Reshaping a minibinder against mouse profilin-2

A helical tyrosine sits at the heart of this site on mouse profilin-2, an actin-binding protein, with a methionine, an aspartate and a serine nearby. A 78-residue minibinder faces them with its third and fourth helices. All structures and outcomes here are computed predictions, not measurements.

Target sequence: AGWQSYVDNLMCDGCCQEAAIVGYCDAKYVWAATAGGVFQSITPVEIDMIVGKDREGFFTNGLTLGAKKCSVIRDSLYVDGDCTMDIRTKSQGGEPTYNVAVGRAGRVLVFVMGKEGVHGGGLNKKAYSMAKYLRDSGF

Starting binder: SETARRVAELAERARAAARRSGSIEDPELRRAIREFKEAVRGVEPAIRLSYPLQFYQYVSAGQSETLRRQIARALAAQ

Modelled complex:
């Protein structure tokens, strides 16, 4: 029911391999996520890296999501009118890289990871649109 | 589909009312939102949220932050 419906909606067009809704305030943990992916295992420390005041360190050092190593491609998480971040998974053993988009609402983050070959721009729009709706709804 | 056509009609009514009044208290805006929620009630849960996302985006475009938030909250309420 509840938050899983938002994850299912993000997944329904077939472009994403996984999606999640993640709290970043008092309830700093995964609220709902696609089962079996990496987003379900996102930790409070990983959330802190995403929403933290240091907006530069992750460009040099990368970050992780559910322990999966990632590069930050573009950060607009705290830019009014945008509130998104573009991330890409790193390959560890020849597997493909995947694009990830993050949208920031008032209390939650929206995560989507594309299937192989899905470009970041469409994922960014998806995360942006859901995050804006949730923010305006009070989340 | 019939739901999509109905939603489009309700979105046009809601947008016109919002542009005319700028107020969540406008009876025509409130009615359009109520009818919208009834029209999508039977839609499969996994895709049901696509309609309020599209409706919100279309109706709230160009409106004050206050009205945009009120519309979003009205759509998200059960």

Each round mutates the parent, meaning the best design so far.

1. Binder P52, in helix 3, only grazes target Y133. Could you check whether P52M gives the target a stronger predicted partner than the parent? Yes, a far stronger one, and it becomes the parent. M52 still only grazes Y133, while binder A46 gains contact with target N9 and binder L49 leaves target S5. Removing a proline may let the helix settle better against the site.

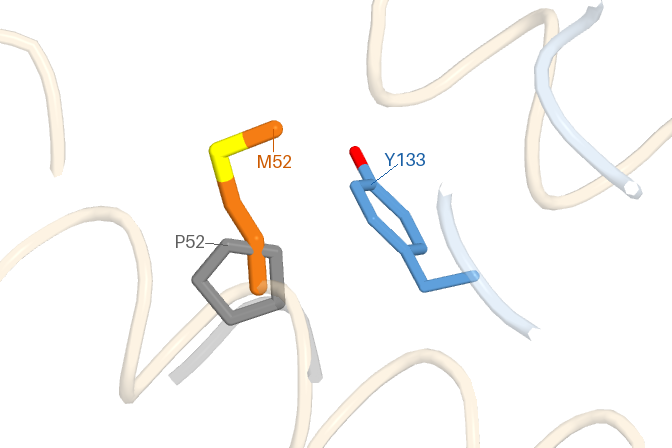
P52M beside target Y133, with the old side chain gray, the new one orange and target residues blue. Only one of the repeated predictions is pictured each time, with dashes for its possible hydrogen bonds; only those that persist from model to model count as bonds in the text.

2. Binder L53 in helix 3 rests on target M130 and Y133; in helix 4, R73 meets target S137 and A76 skims Y133 and S137. Does the L53I/R73K/A76P variant retain, exceed or fall short of the parent's predicted binding? It falls short. I53 and K73 keep their partners, but P76 only brushes Y133, and binder A72 loses that tyrosine. Proline may disturb helix 4, though its effect is not isolated.

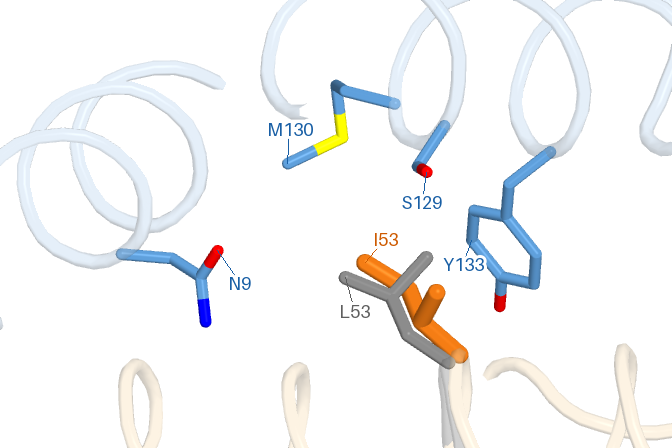
L53I with target N9, S129, M130 and Y133.

3. Binder Y56 in helix 3 lies against target Y133 and D136 and hydrogen-bonds to K132 and D136. Binder L75 and A76 skim Y133, the latter also S137. Are Y56K, L75Y and A76V together predicted to strengthen binding? No, it gets much weaker. No reliable pose emerges. Losing the tyrosine's ring and hydroxyl is a plausible cause, but either other mutation could contribute.

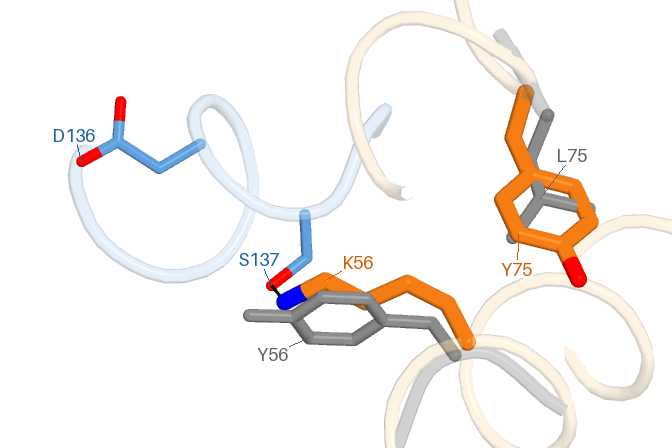
Y56K and L75Y with target D136 and S137, the parent overlaid on the new pose.

4. Binder S50 in helix 3 hydrogen-bonds to target N9. How does S50N stack up against the parent on predicted binding? Far behind it. N50 keeps the bond, yet binder A46, L53 and A72 lose their packing against target N9, M130 and Y133, respectively. In this parent, accommodating the larger side chain may shift both helices.

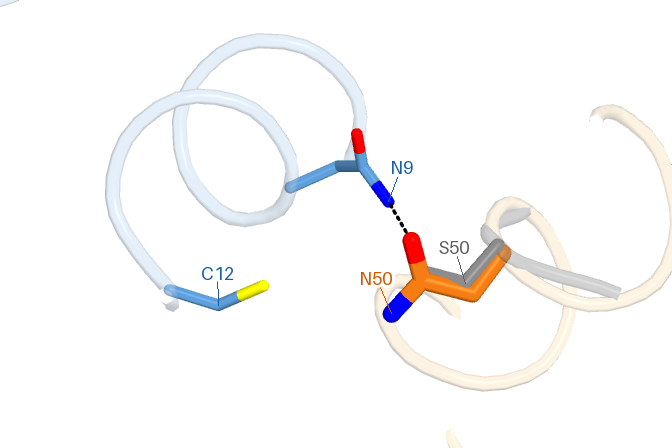
S50N with target N9 and C12.

5. S50Q replaces the same serine, the partner of target N9, with a longer amide. Does the target get a stronger predicted partner? No, a far weaker one. The binder cannot be placed with confidence; glutamine may be too long for this spot.

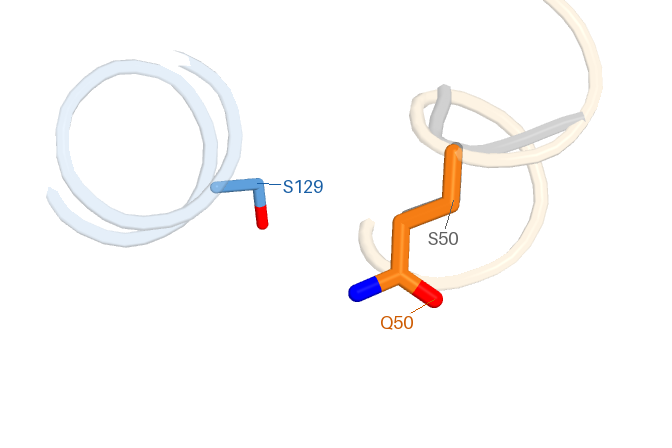
S50Q with target S129, the parent overlaid on the new pose.

6. Binder A77, in the tail after helix 4, has no steady target contact. Does A77D retain, exceed or fall short of the parent's modelled binding? It falls far short. D77 also stays clear of the target. Binder R69 gains a hydrogen bond to the backbone of target R135, while binder A46 and A72 stop packing against N9 and Y133. A negative charge near a helix's C-terminal end can destabilize it, which might explain this indirect effect.

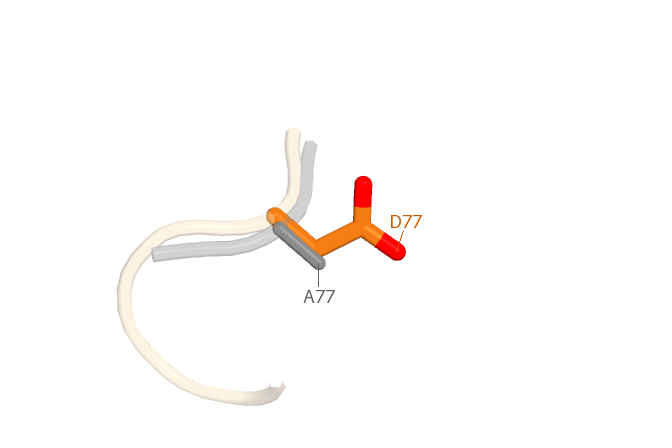
A77D, with no target residue near enough to draw.

7. Binder L49 in helix 3 nestles against target Y6, N9 and M130. Is L49T expected to strengthen binding? No, it gets much weaker. T49 keeps Y6 and N9 but misses M130, as does binder L53. Binder S50's bond and A46's packing with N9 also go, although binder Q57 gains a hydrogen bond to target S129. Threonine is probably too short and polar to span this patch.

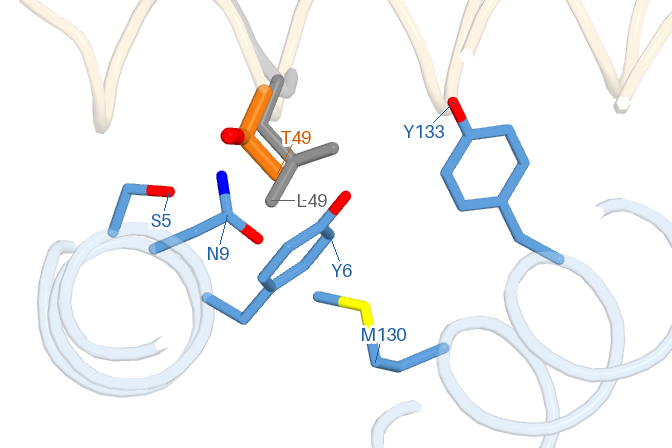
L49T with target S5, Y6, N9, M130 and Y133.

8. Binder L53 covers target M130 and Y133, binder A76 skims Y133 and S137, and the binder's terminal Q78 has no steady partner. How does L53F/A76N/Q78V compare with the parent on predicted binding? It lands behind. F53 adds target S129, and N76 hydrogen-bonds to target Y6, Y133 and S137. However, binder A72 loses Y133, and binder E65 approaches the like-charged target D136. These costs may outweigh the new contacts, with no single mutation clearly responsible.

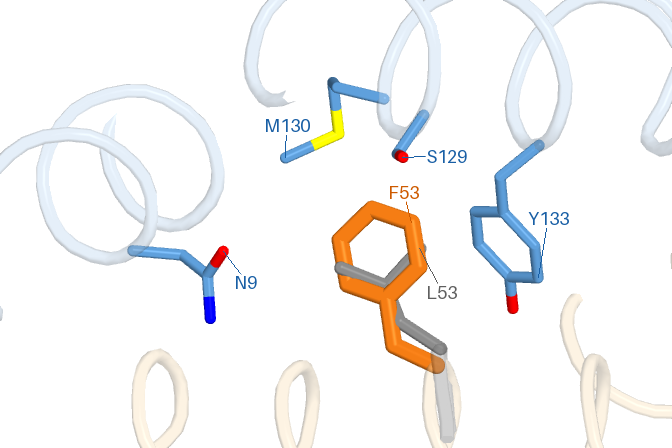
L53F with target N9, S129, M130 and Y133.

9. Binder S50 bonds to target N9, L53 covers target M130 and Y133, and A72 in helix 4 tucks against target Y133, D136 and S137. Do S50Y, L53I and A72L make a stronger predicted partner? No, a far weaker one. The pose becomes uncertain. Extra bulk at 50 or 72 could hold the helices off the surface, but the effects cannot be separated.

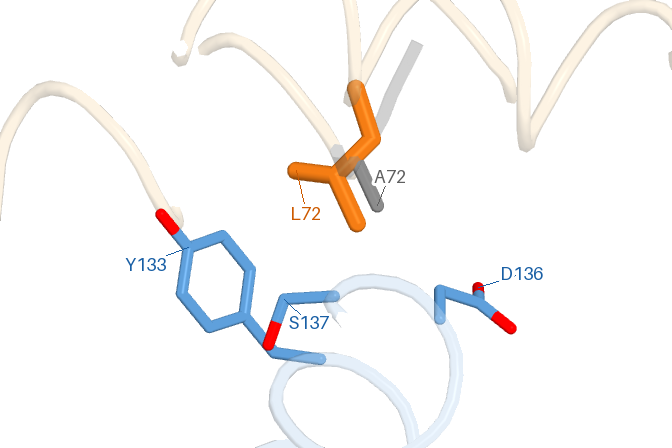
A72L with target Y133, D136 and S137.

10. A72H changes only that alanine beside target Y133, D136 and S137. Does the variant retain, exceed or fall short of the parent's computed binding? It falls far short, with no dependable pose. Together with the previous round, this suggests that position 72 has room only for a small side chain.

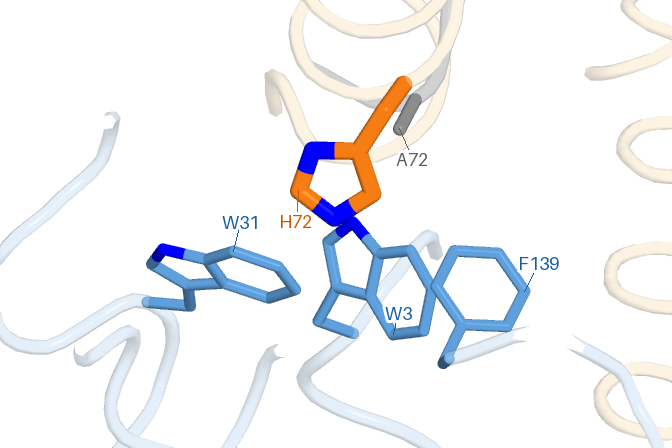
A72H with target W3, W31 and F139, the parent overlaid on the new pose.

11. Binder R73 in helix 4 leans on target S137. Does R73Y strengthen predicted binding? No, it gets much weaker. The placement is too uncertain to assign contacts, but a rigid ring may suit this polar edge less well than a flexible, charged chain.

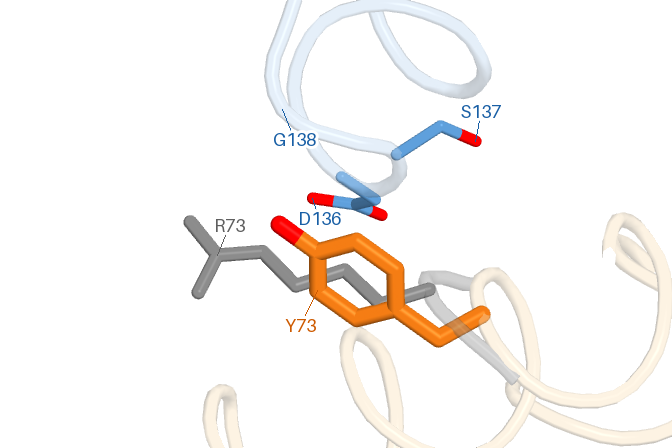
R73Y with target D136, S137 and G138.

12. Binder R69 in helix 4 lies against target D136 and forms a salt bridge with it. Where does R69D stand against the parent on modelled binding? Far behind, without a trustworthy pose. Reversing the charge probably turns attraction to D136 into repulsion.

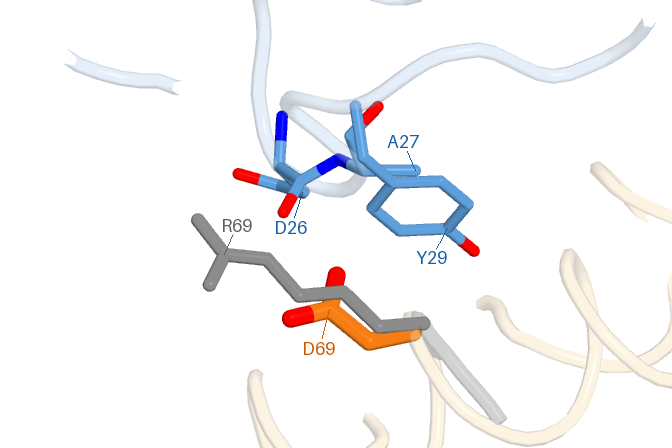
R69D with target D26, A27 and Y29, the parent overlaid on the new pose.

13. R69H replaces the same partner of target D136 with histidine. Is this a stronger predicted partner for the target? No, a far weaker one, again with no settled pose. Histidine is shorter and mostly neutral, so avoiding repulsion seems insufficient: arginine's reach and positive charge probably matter.

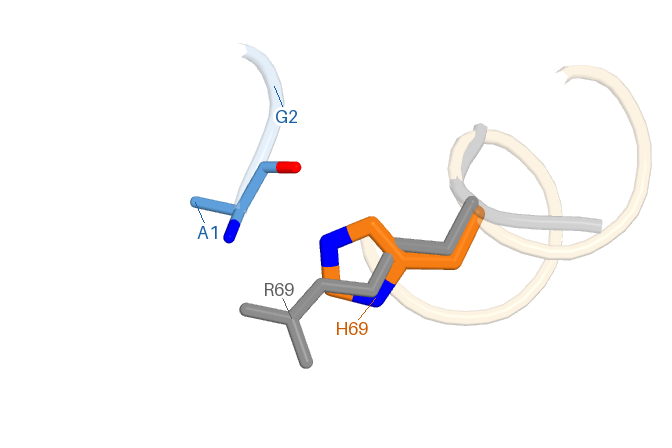
R69H with target A1 and G2, the parent overlaid on the new pose.

14. Binder A46 in helix 3 touches target D8 and N9, its backbone hydrogen-bonding to N9. Binder R69 pairs with target D136, and binder L75 grazes Y133. Does A46L/R69Y/L75G retain, exceed or fall short of the parent's predicted binding? It falls far short. No reliable arrangement emerges. Crowding at 46, the missing salt bridge and a helix-loosening glycine are all possible causes.

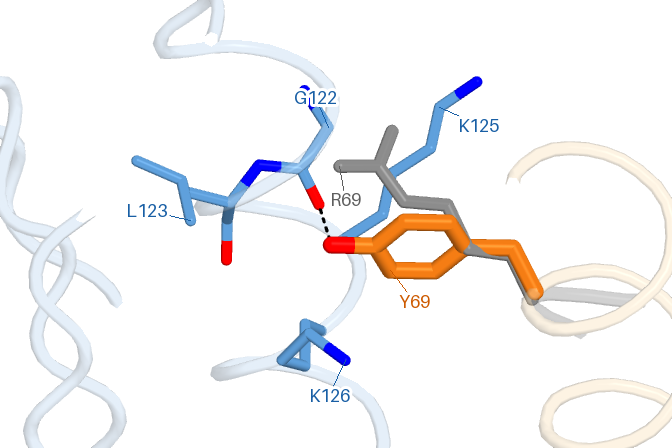
R69Y with target G122, L123, K125 and K126, the parent overlaid on the new pose.

15. Binder T3, in helix 1, makes no lasting target contact. Is T3I predicted to strengthen binding? Yes, it does, and the variant becomes the parent. I3 makes no lasting contact either, so the interface does not explain the gain.

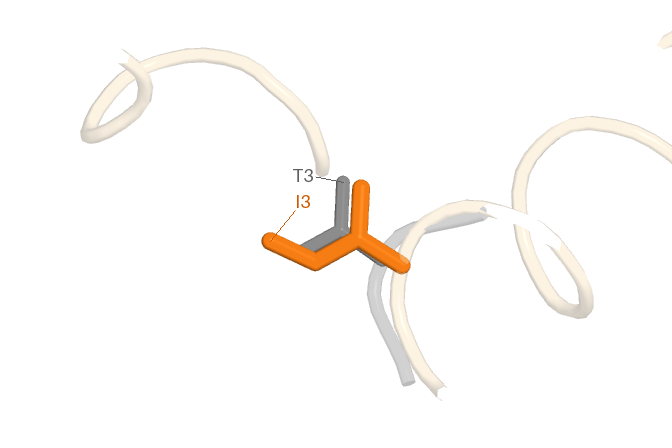
T3I, with no target residue near enough to draw.

16. Binder S50 bonds to target N9, M52 grazes target Y133, and A76 skims target Y133 and S137. How does S50N/M52I/A76H stack up against the parent on predicted binding? Slightly ahead, and it is kept. N50 holds the N9 bond, I52 now packs against Y133, and H76 hydrogen-bonds to target Y6 while resting on S137 and F139. Binder E44 no longer sits near the like-charged target D8, though binder L49 loses M130. Since S50N alone does badly in round 4, the other changes may offset or accommodate it, but none earns sole credit.

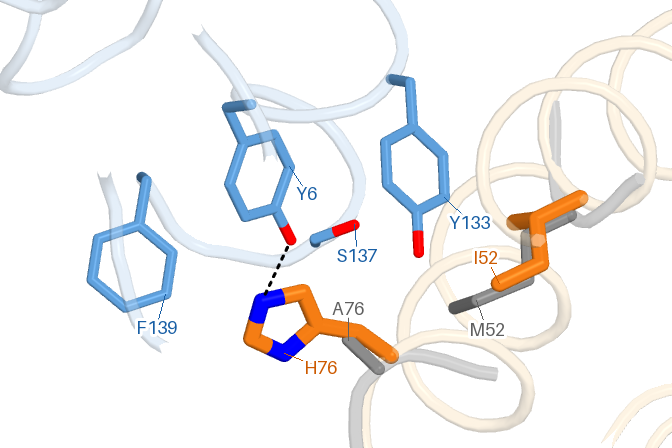
A76H and M52I with target Y6, Y133, S137 and F139.

The best design is that of round 16, which carries T3I, S50N, P52I and A76H relative to the start and is predicted to bind far better.

Final binder: SEIARRVAELAERARAAARRSGSIEDPELRRAIREFKEAVRGVEPAIRLNYILQFYQYVSAGQSETLRRQIARALHAQ

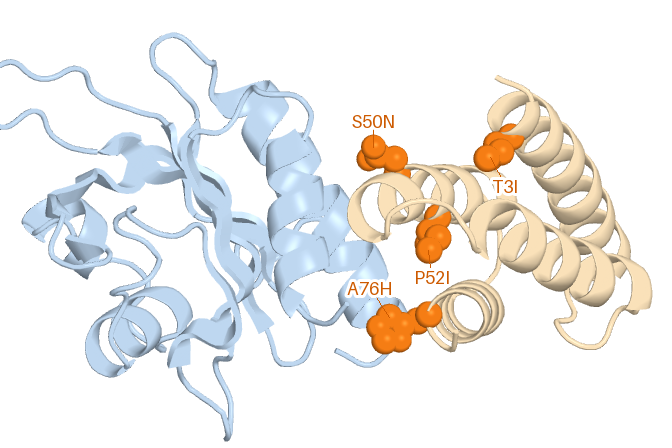
The final complex, with the target pale blue, the binder pale orange and side chains that differ from the start as orange spheres.

The predictions favor nonpolar side chains at binder positions 49, 52 and 53, covering target Y6, M130 and Y133. Target D136 is best served by a tyrosine at 56 and an arginine at 69. Target N9 suits alanine at 46 and a short hydrogen-bonding residue at 50: serine, or asparagine only in the company it has in the final design. Along helix 4, the preferred pattern is alanine at 72, arginine at 73 and, tentatively, histidine at 76 reaching target Y6 and F139. Away from the interface, isoleucine is favored at 3.

The predictions argue against proline in the contacting helices, bulk at 72, long side chains at 50, threonine at 49, tyrosine at 73, aspartate at 77 and loss of the positive charge at 69.